The target is a WYL domain-containing protein from Aliidiomarina haloalkalitolerans, possibly just one domain of it: MTGDVSVFAISTKTKPLRAMSFPYHSTEAWLGFGCTSDSEWIFLGFSSTPNLNRTELLDGFNRIKTRARFNESVVDVVLTQRWGSSFLHFSEPKRITPRIIQSNTFLIELNWHRQDNVHFEINLTGSAAAIEQARTQCGSIAK

The starting binder is an antibody Fv: VH: EVQLVQSGAEVKKPGSSVKVSCKASGYDVTYSLIHWVRQAPGQGLEWIGYINMKYGNTKYAQKFQGRVTLTSDKSTSTAYMELSSLRSEDTAVYYCARAENNGYIMDVWGQGTTVTVSS VL: DIQMTQSPSSLSASVGDRVTITCRASEHIEKQLSWYQQKPGKVPKLLIYNANILEEGVPSRFSGSGSGTDFTLTISSLQPEDVATYYCQHGYNGRYTFGQGTRLEIK

This is the structural model for those sequences.
């Protein structure tokens, strides 16, 4: 028995375009795709827990509405963060995944506690191949 | 400047109720929870509950379930705590505290309201 | 509910000493832990959130560490103004509990 397996495709880590001040000065971000045999998700990972302003407080998690840019196309996105988590999950992975596959660059705007708006630009080159490889592995998981 | 200003001290008889107010200023209250915490003389901090200032929903500590009611008035940026069926052991300082980021981080506290329950 | 147990309940230390206060959660709470300082006759003040992040305006001699169930507040060089009771608090999974407090005094 191999147990339940999640497969991931993740980007390289990046620093914000404008350096943040203490205590967030070393923060890096990356974009990830995860799957199992019957689910897929898209997330942003951070080396320091995001502490974001003007989020919608739900019981146990935040909903973050912000702007992202895929290549030159700016879209509104909704992410969720379980309180204290270093991950933000896209609420609509089926809508977002095709954009990641078709894009070479991704930019996200986050209003960070005491840092104003910060931007992370993430390299998506190779995302189509990496996600396809992950999907193939997840499709071969016995259920 | 973010501030929470509470109503004044109360002296109450056993069996009665008390209602404490907490007026917030200096920020958009719809991005916050207001927590209520009490401290009996010589004792530690005890969490009572919170109200979500956007939606008005509440969560209470089990010990206070059925005796506490948290309400709010968004138009005046004010939260209220009402505690009923008072007993002498409810004598305490009652604080409100705001949480804006991640819901549990209480970064701004009110000055406290002393409630004394005596016969 | 998740119980939060602080150690020690009280301590005395000299100015300049390194002081360590611990907090143990009865369940895994990841890093959803805050530390508060309450000086005598004052309201509580946030020191640290997310286990190890200093609130703005808090002196750098304060630090926090830990994850999961075991957490530590450290004062690297005790100052007279640090006389207070210190509380840990979790907000994990929509539940909220304070530790019983640690009273810190100067010898």
């Amino acid at each position: 028995m191999t147990g339940d397996v999640s497969v991931f495709a993740i980007s390289t880590k990046t620093k914000p375009l404008r350096a943040m001040s203490f205590p967030y000065h070393s923060t890096e971000a990356w974009l990830g795709f995860g799957c199992t045999s019957d689910s897929e998700w898209i997330f942003l990972g951070f080396s320091s827990t995001p502490n974001l302003n003007r989020t919608e407080l739900l019981d146990g998690f935040n909903r973050i509405k912000t702007r992202a840019r895929f290549n030159e196309s700016v879209v509104d996105v909704v992410l969720t963060q379980r309180w204290g988590s270093s991950f933000l999950h896209f609420s609509e992975p089926k809508r977002i995944t095709p954009r990641i596959i078709q894009s070479n660059t991704f930019l996200i705007e986050l209003n960070w506690h005491r840092q104003d708006n910060v931007h992370f630009e993430i390299n998506l080159t190779g995302s189509a191949a990496a996600i396809e490889q992950a999907r193939t592995q997840c499709g071969s998981i016995a259920k | 400047e973010v501030q929470l200003v509470q109503s004044g001290a109360e002296v109450k008889k056993p069996g009665s109720s008390v209602k404490v107010s907490c007026k917030a200023s200096g920020y958009d209250v719809t991005y916050s929870l207001i927590h209520w915490v009490r401290q009996a003389p010589g004792q530690g901090l005890e969490w009572i509950g919170y109200i979500n200032m956007k939606y008005g929903n509440t969560k209470y500590a089990q010990k206070f379930q059925g005796r506490v009611t948290l309400t709010s008035d968004k138009s005046t940026s004010t939260a209220y705590m009402e505690l009923s069926s008072l007993r002498s052991e409810d004598t305490a300082v009652y604080y409100c505290a705001r949480a804006e980021n991640n819901g549990y981080i209480m970064d701004v506290w009110g000055q406290g309201t002393t409630v004394t329950v005596s016969s | 509910d998740i119980q939060m147990t602080q150690s020690p309940s009280s301590l005395s230390a000299s100015v300049g000493d390194r002081v360590t206060i611990t907090c143990r959660a009865s369940e895994h709470i990841e890093k959803q832990l805050s530390w508060y300082q309450q000086k005598p006759g004052k309201v509580p003040k946030l020191l640290i959130y997310n286990a190890n992040i200093l609130e703005e305006g808090v002196p750098s001699r304060f630090s926090g560490s830990g994850s999961g169930t075991d957490f530590t507040l450290t004062i690297s060089s005790l100052q007279p103004e640090d006389v207070a009771t210190y509380y840990c608090q979790h907000g994990y999974n929509g539940r909220y509990t304070f530790g019983q407090g640690t009273r810190l005094e100067i010898k």

Numbering runs sequentially along each chain, not by an antibody scheme. The site mixes loops and strands. The heavy chain meets the target's largely polar stretch from Asn51 to Asn62, along with hydrophobic Leu57 and Trp83, while the light chain reaches target Pro23, Tyr24, Trp83 and Arg114. All structures and binding effects here are computed predictions, not measurements. The reference is the best design so far.

## Trial 1: CDR-H3

Q: What's the verdict on heavy-chain N101G?

A: Favourable: predicted binding improves. Heavy-chain Asn101 rests against target Asn51 and hydrogen-bonds to His113, whereas glycine bonds through its backbone to target Asn62, which heavy-chain Asn102 releases. Light-chain Glu55 takes over the His113 bond, and heavy-chain Tyr104 settles against target Trp83. Removing the side chain may let the loop fit more closely. The edit is kept.

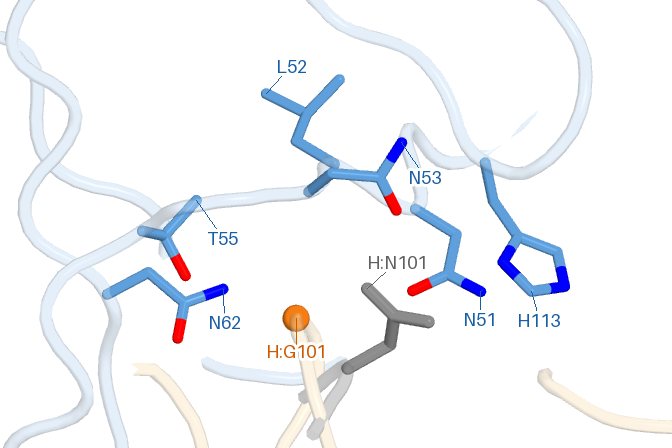
Heavy-chain N101G near target Asn51, Asn62 and His113, with the old side chain gray, the new orange and the target's residues blue. Throughout, dashed lines are the polar contacts of just the one model drawn; some don't hold up in repeat predictions, and the text doesn't count them.

## Trial 2: CDR-H1, H2 and L2

Q: Which direction does affinity move with heavy-chain D28A and Y55L plus light-chain I53P?

A: Downward, by prediction. Heavy-chain Tyr55 hydrogen-bonds to target Glu56 and packs against it and Leu58, but leucine only grazes them. Proline likewise loosens light-chain Ile53's hold on target Pro23 and Tyr24. Heavy-chain position 28 has no stable contact either way, so the other edits are likelier causes.

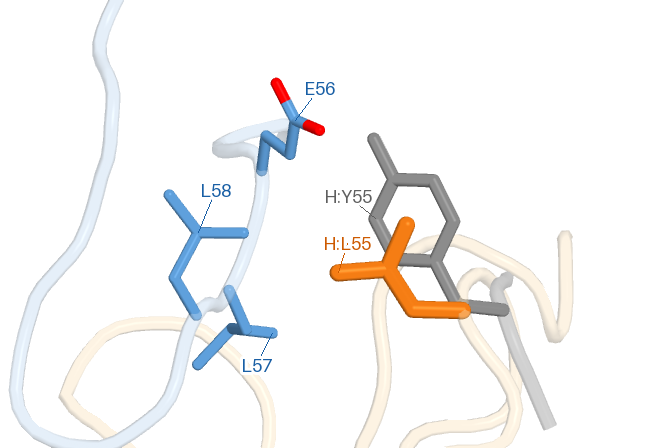
Heavy-chain Y55L beside target Glu56, Leu57 and Leu58.

## Trial 3: CDR-H2

Q: Does heavy-chain Y50I bring about stronger binding than the reference's?

A: No, predicted binding weakens sharply. Heavy-chain Tyr50 hydrogen-bonds to target Asp59, which isoleucine's side chain cannot do. The variant cannot be placed reliably on the target, so blaming that bond remains an inference.

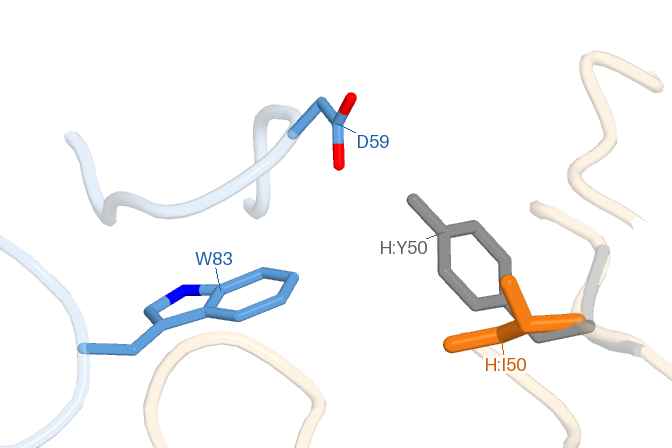
Heavy-chain Y50I laid onto the reference pose, near target Asp59 and Trp83.

## Trial 4: CDR-H1

Q: What's the verdict on heavy-chain Y31F and S32D?

A: Unfavourable, with much weaker modelled binding. Heavy-chain Tyr31 lies against target Arg54 and Thr55, and its neighbour Ser32 brushes target Leu57. No dependable pose emerges for the variant. Either the missing hydroxyl or a new charge beside leucine could be responsible.

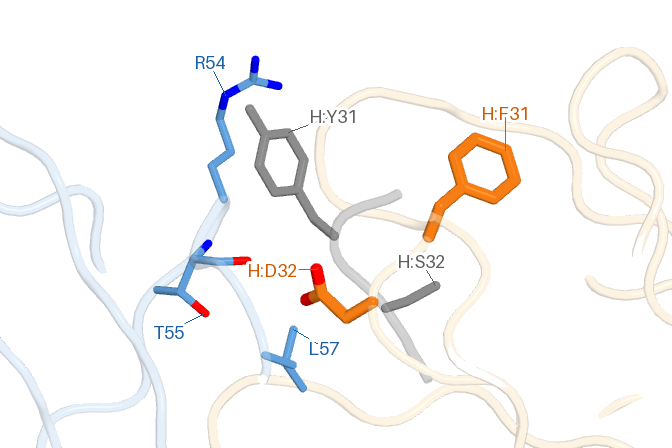
Heavy-chain Y31F and S32D laid onto the reference pose, near target Arg54, Thr55 and Leu57.

## Trial 5: CDR-H3 and L3

Q: Which way does affinity move with heavy-chain E100G and light-chain Y96F?

A: Steeply downward, in the model. Heavy-chain Glu100 hydrogen-bonds to the backbone of target Arg54, while glycine merely skims Leu57. Light-chain Glu55 also loses its bond to target His113. Light-chain Phe96 packs more fully against target Trp83 than tyrosine does, but the polar losses seem to outweigh that.

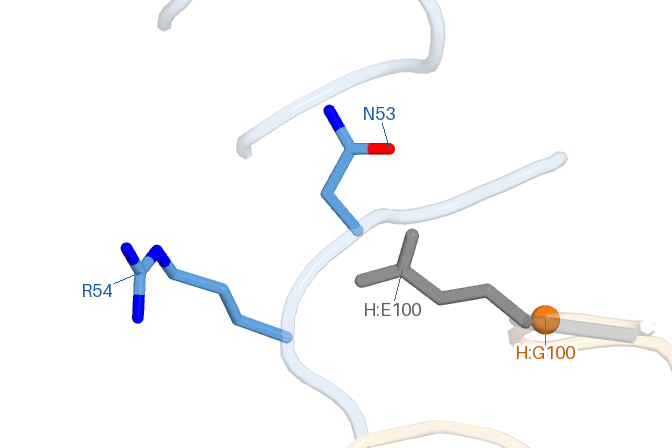
Heavy-chain E100G beside target Asn53 and Arg54.

## Trial 6: CDR-H1 and H2

Q: Do heavy-chain L33M and M53P strengthen binding?

A: No, computed binding weakens. At heavy-chain position 33, both leucine and methionine pack against target Leu57 and Trp83, and position 53 has no lasting contact before or after. The contacts do not explain this loss.

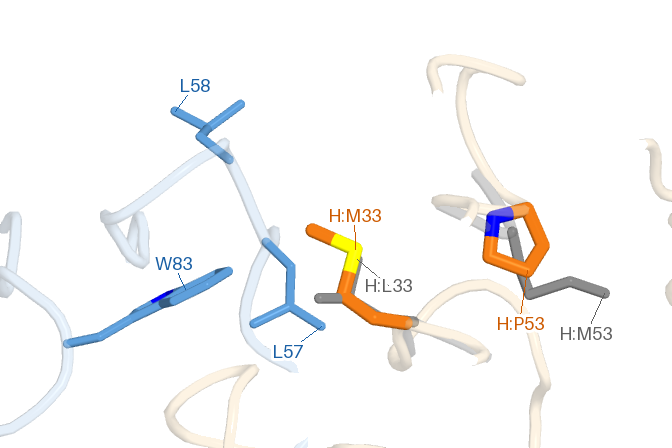
Heavy-chain L33M and M53P with target Leu57, Leu58 and Trp83.

## Trial 7: CDR-H2 and L3

Q: What's the verdict on heavy-chain Y55F with light-chain G94N?

A: Favourable: binding is predicted to improve. Heavy-chain Phe55 stays against target Leu58 but gives up tyrosine's contacts with Glu56. Light-chain Asn94 lightly touches target Asp59, Gly60 and Trp83, where glycine has no stable contact. Heavy-chain Lys59 loses its salt bridge to target Asp59, so the contacts offer little explanation for the gain. Both edits are kept.

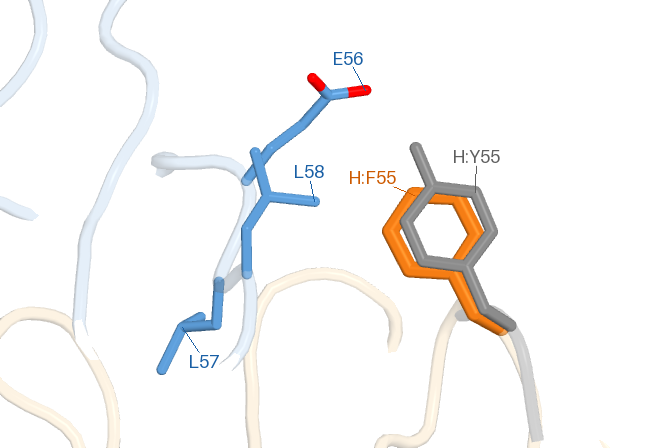
Heavy-chain Y55F beside target Glu56, Leu57 and Leu58.

## Trial 8: CDR-H3 and L3

Q: Where does affinity go with heavy-chain D107E and light-chain Y96R?

A: Far downward, by prediction. In the reference, heavy-chain Asp107 just reaches target His113 and Arg114, and light-chain Tyr96 grazes target Trp83. The variant has no reliable pose. A longer acid or a new positive charge might disturb how the antibody's loops sit together.

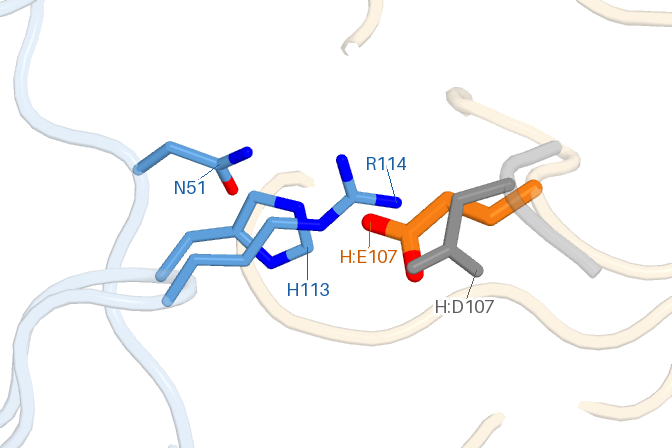
Heavy-chain D107E near target Asn51, His113 and Arg114.

## Trial 9: CDR-H3, L2 and L3

Q: Does heavy-chain N102Y with light-chain I53M and N94R bind more strongly than the reference?

A: No, modelled binding is much weaker. Heavy-chain Tyr102 trades asparagine's hydrogen bonds to target Asn51 and Gly84 for broad packing and a bond to Gln81. Light-chain Arg94 adds a salt bridge to target Asp59, and light-chain Met53 packs as isoleucine does. Heavy-chain Tyr104 and light-chain Gln32, however, stop packing against target Gly84. The bulky ring may crowd its neighbours, so added contacts need not mean a better fit.

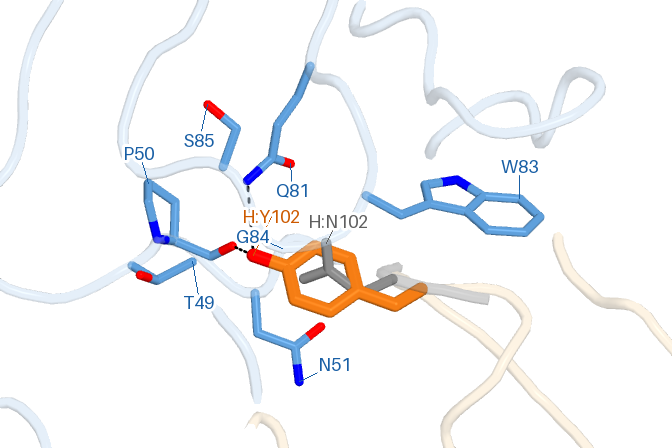
Heavy-chain N102Y among target Pro50, Asn51, Gln81, Trp83 and Gly84.

## Trial 10: CDR-H2, H3 and light-chain framework

Q: What's the verdict on heavy-chain M53P and N102Q with light-chain Y49W?

A: Very favourable: predicted binding improves greatly. Heavy-chain Gln102 keeps its backbone bond to target Asn51, releases Pro50 and Gly84, bonds to Gln81 and leans on Trp83. Light-chain Trp49 loses tyrosine's hydrogen bond to target Tyr24 but spreads across Pro23, Tyr24 and His113, a ring-rich patch that plausibly suits it. Heavy-chain position 53 still lacks stable contacts.

The pose also shifts. Heavy-chain Thr30 and Tyr31 gain bonds to target Arg54 and Asn111 respectively, while heavy-chain Lys54 loses its salt bridge to target Glu56. No single edit can take the credit, and all three are kept.

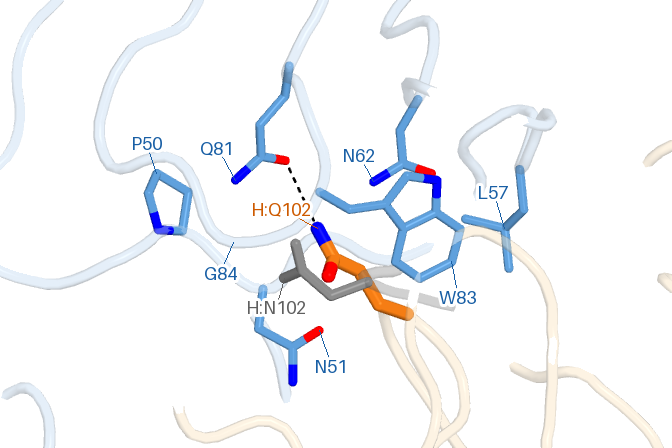
Heavy-chain N102Q among target Pro50, Asn51, Gln81, Trp83 and Gly84.

## Trial 11: CDR-H2, L3 and light-chain framework

Q: Which direction does affinity move with heavy-chain F55Y plus light-chain W49Y and Y96I?

A: Sharply downward, as computed. Heavy-chain Tyr55 regains its bond to target Glu56 but loses phenylalanine's packing against Arg54 and Thr55. Light-chain Tyr49 swaps tryptophan's broad packing for a bond to target Tyr24, and light-chain Ile96 loses tyrosine's faint contacts. The binder moves, recovering older contacts and breaking the new CDR-H1 bonds, which suggests the newer pose is worth more.

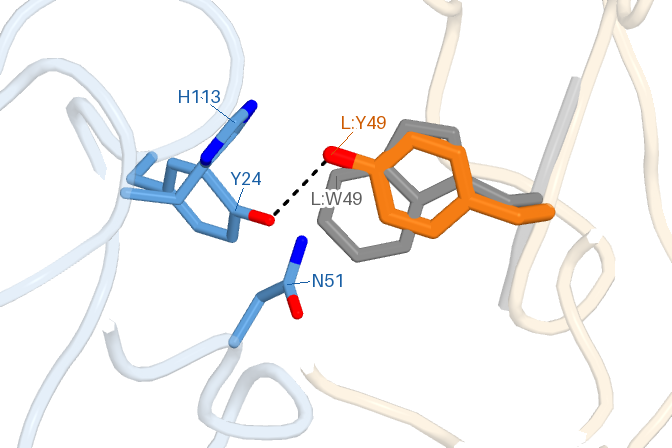
Light-chain W49Y near target Tyr24, Asn51 and His113, with the reference laid onto the new pose.

## Trial 12: CDR-H1 and L3

Q: Do heavy-chain T30S and light-chain R95N bring about stronger binding?

A: No; predicted binding roughly matches the reference, which stays. Serine preserves threonine's hydroxyl and the bond to target Arg54. Light-chain Asn95 loses arginine's salt bridge to target Asp59, while light-chain Ile53 gains packing against target Phe22. The bridge appears dispensable or compensated.

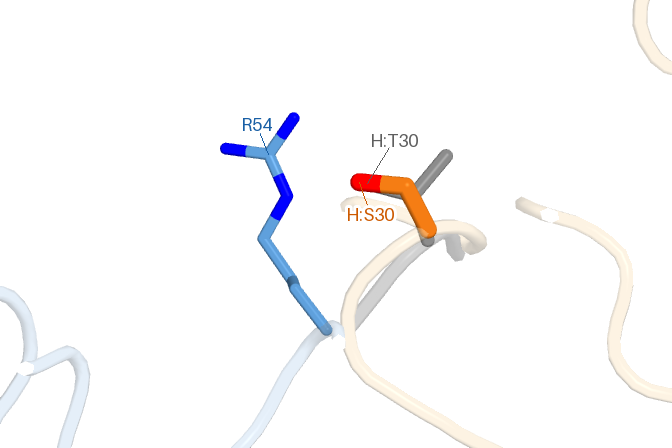
Heavy-chain T30S beside target Arg54.

## Trial 13: CDR-H2 and light-chain framework

Q: What's the verdict on heavy-chain F55L with light-chain W49Q?

A: Unfavourable, with far weaker binding expected. Close aromatic packing gives way to glancing contact: leucine with target Glu56 through Leu58, and glutamine with target Tyr24 and Asn51. The pose shifts with the same gains and losses elsewhere as in trial 11, suggesting that one or both rings sustain the reference pose.

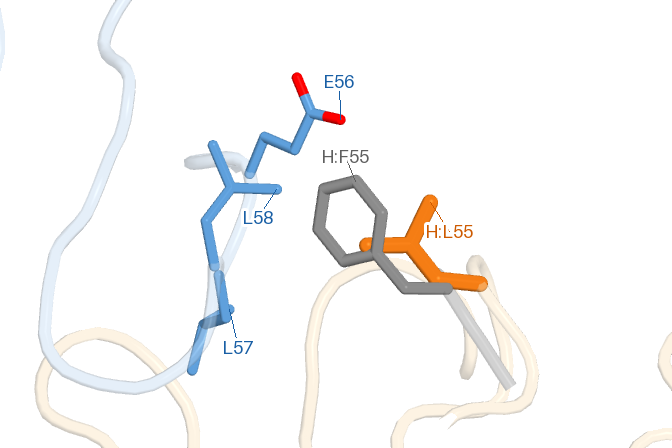
Heavy-chain F55L near target Glu56, Leu57 and Leu58, with the reference laid onto the new pose.

## Trial 14: CDR-H1

Q: Which way does affinity move with heavy-chain T30E?

A: Hardly anywhere; the prediction stays about level. Glutamate loses threonine's hydrogen bond and only brushes target Arg54. Heavy-chain Asp28 forms a salt bridge with that arginine instead, perhaps offsetting the loss. The edit is not kept.

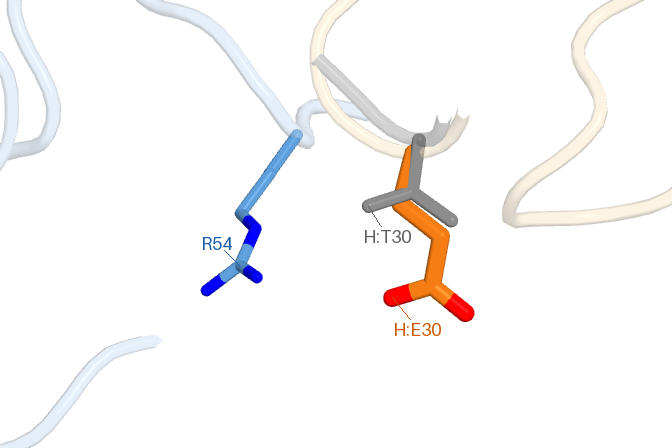
Heavy-chain T30E beside target Arg54.

## What the target wants

The best design comes from trial 10 and is predicted to bind far better than the start. It carries heavy-chain M53P, Y55F, N101G and N102Q, with light-chain Y49W and G94N: VH: EVQLVQSGAEVKKPGSSVKVSCKASGYDVTYSLIHWVRQAPGQGLEWIGYINPKFGNTKYAQKFQGRVTLTSDKSTSTAYMELSSLRSEDTAVYYCARAEGQGYIMDVWGQGTTVTVSS VL: DIQMTQSPSSLSASVGDRVTITCRASEHIEKQLSWYQQKPGKVPKLLIWNANILEEGVPSRFSGSGSGTDFTLTISSLQPEDVATYYCQHGYNNRYTFGQGTRLEIK

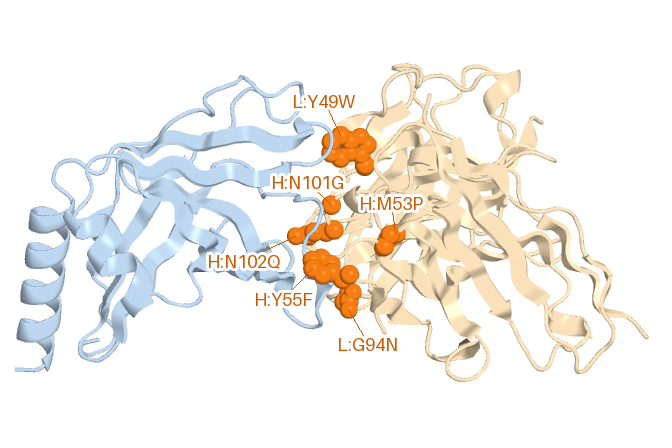
The final complex, with the target pale blue, the binder pale orange and side chains that differ from the start as orange spheres.

The predictions favour aromatic packing at two spots: light-chain Trp49 over target Pro23, Tyr24 and His113, and heavy-chain Phe55 along target Arg54 to Glu56. In CDR-H3 they favour acidic Glu100, minimal Gly101 and slender, polar Gln102, which together bond to target Asn51, Asn53, Gln81 and Arg114. Of the retained edits, only N101G is tested alone.

Around these, heavy-chain Tyr31 bonds to target Asn111 and Asp116, and light-chain Tyr92 and Asn94 pack against target Trp83. Heavy-chain Asp107 and light-chain Glu55 pair with target Arg114. Heavy-chain position 30 and light-chain position 95 tolerate the changes tried.

The predictions argue against isoleucine at heavy-chain position 50, at least in the earlier pose. Less certainly, because these edits come in groups, they disfavour heavy-chain Asp32, Leu55, Gly100 and Tyr102, and replacing light-chain Trp49 or Tyr96.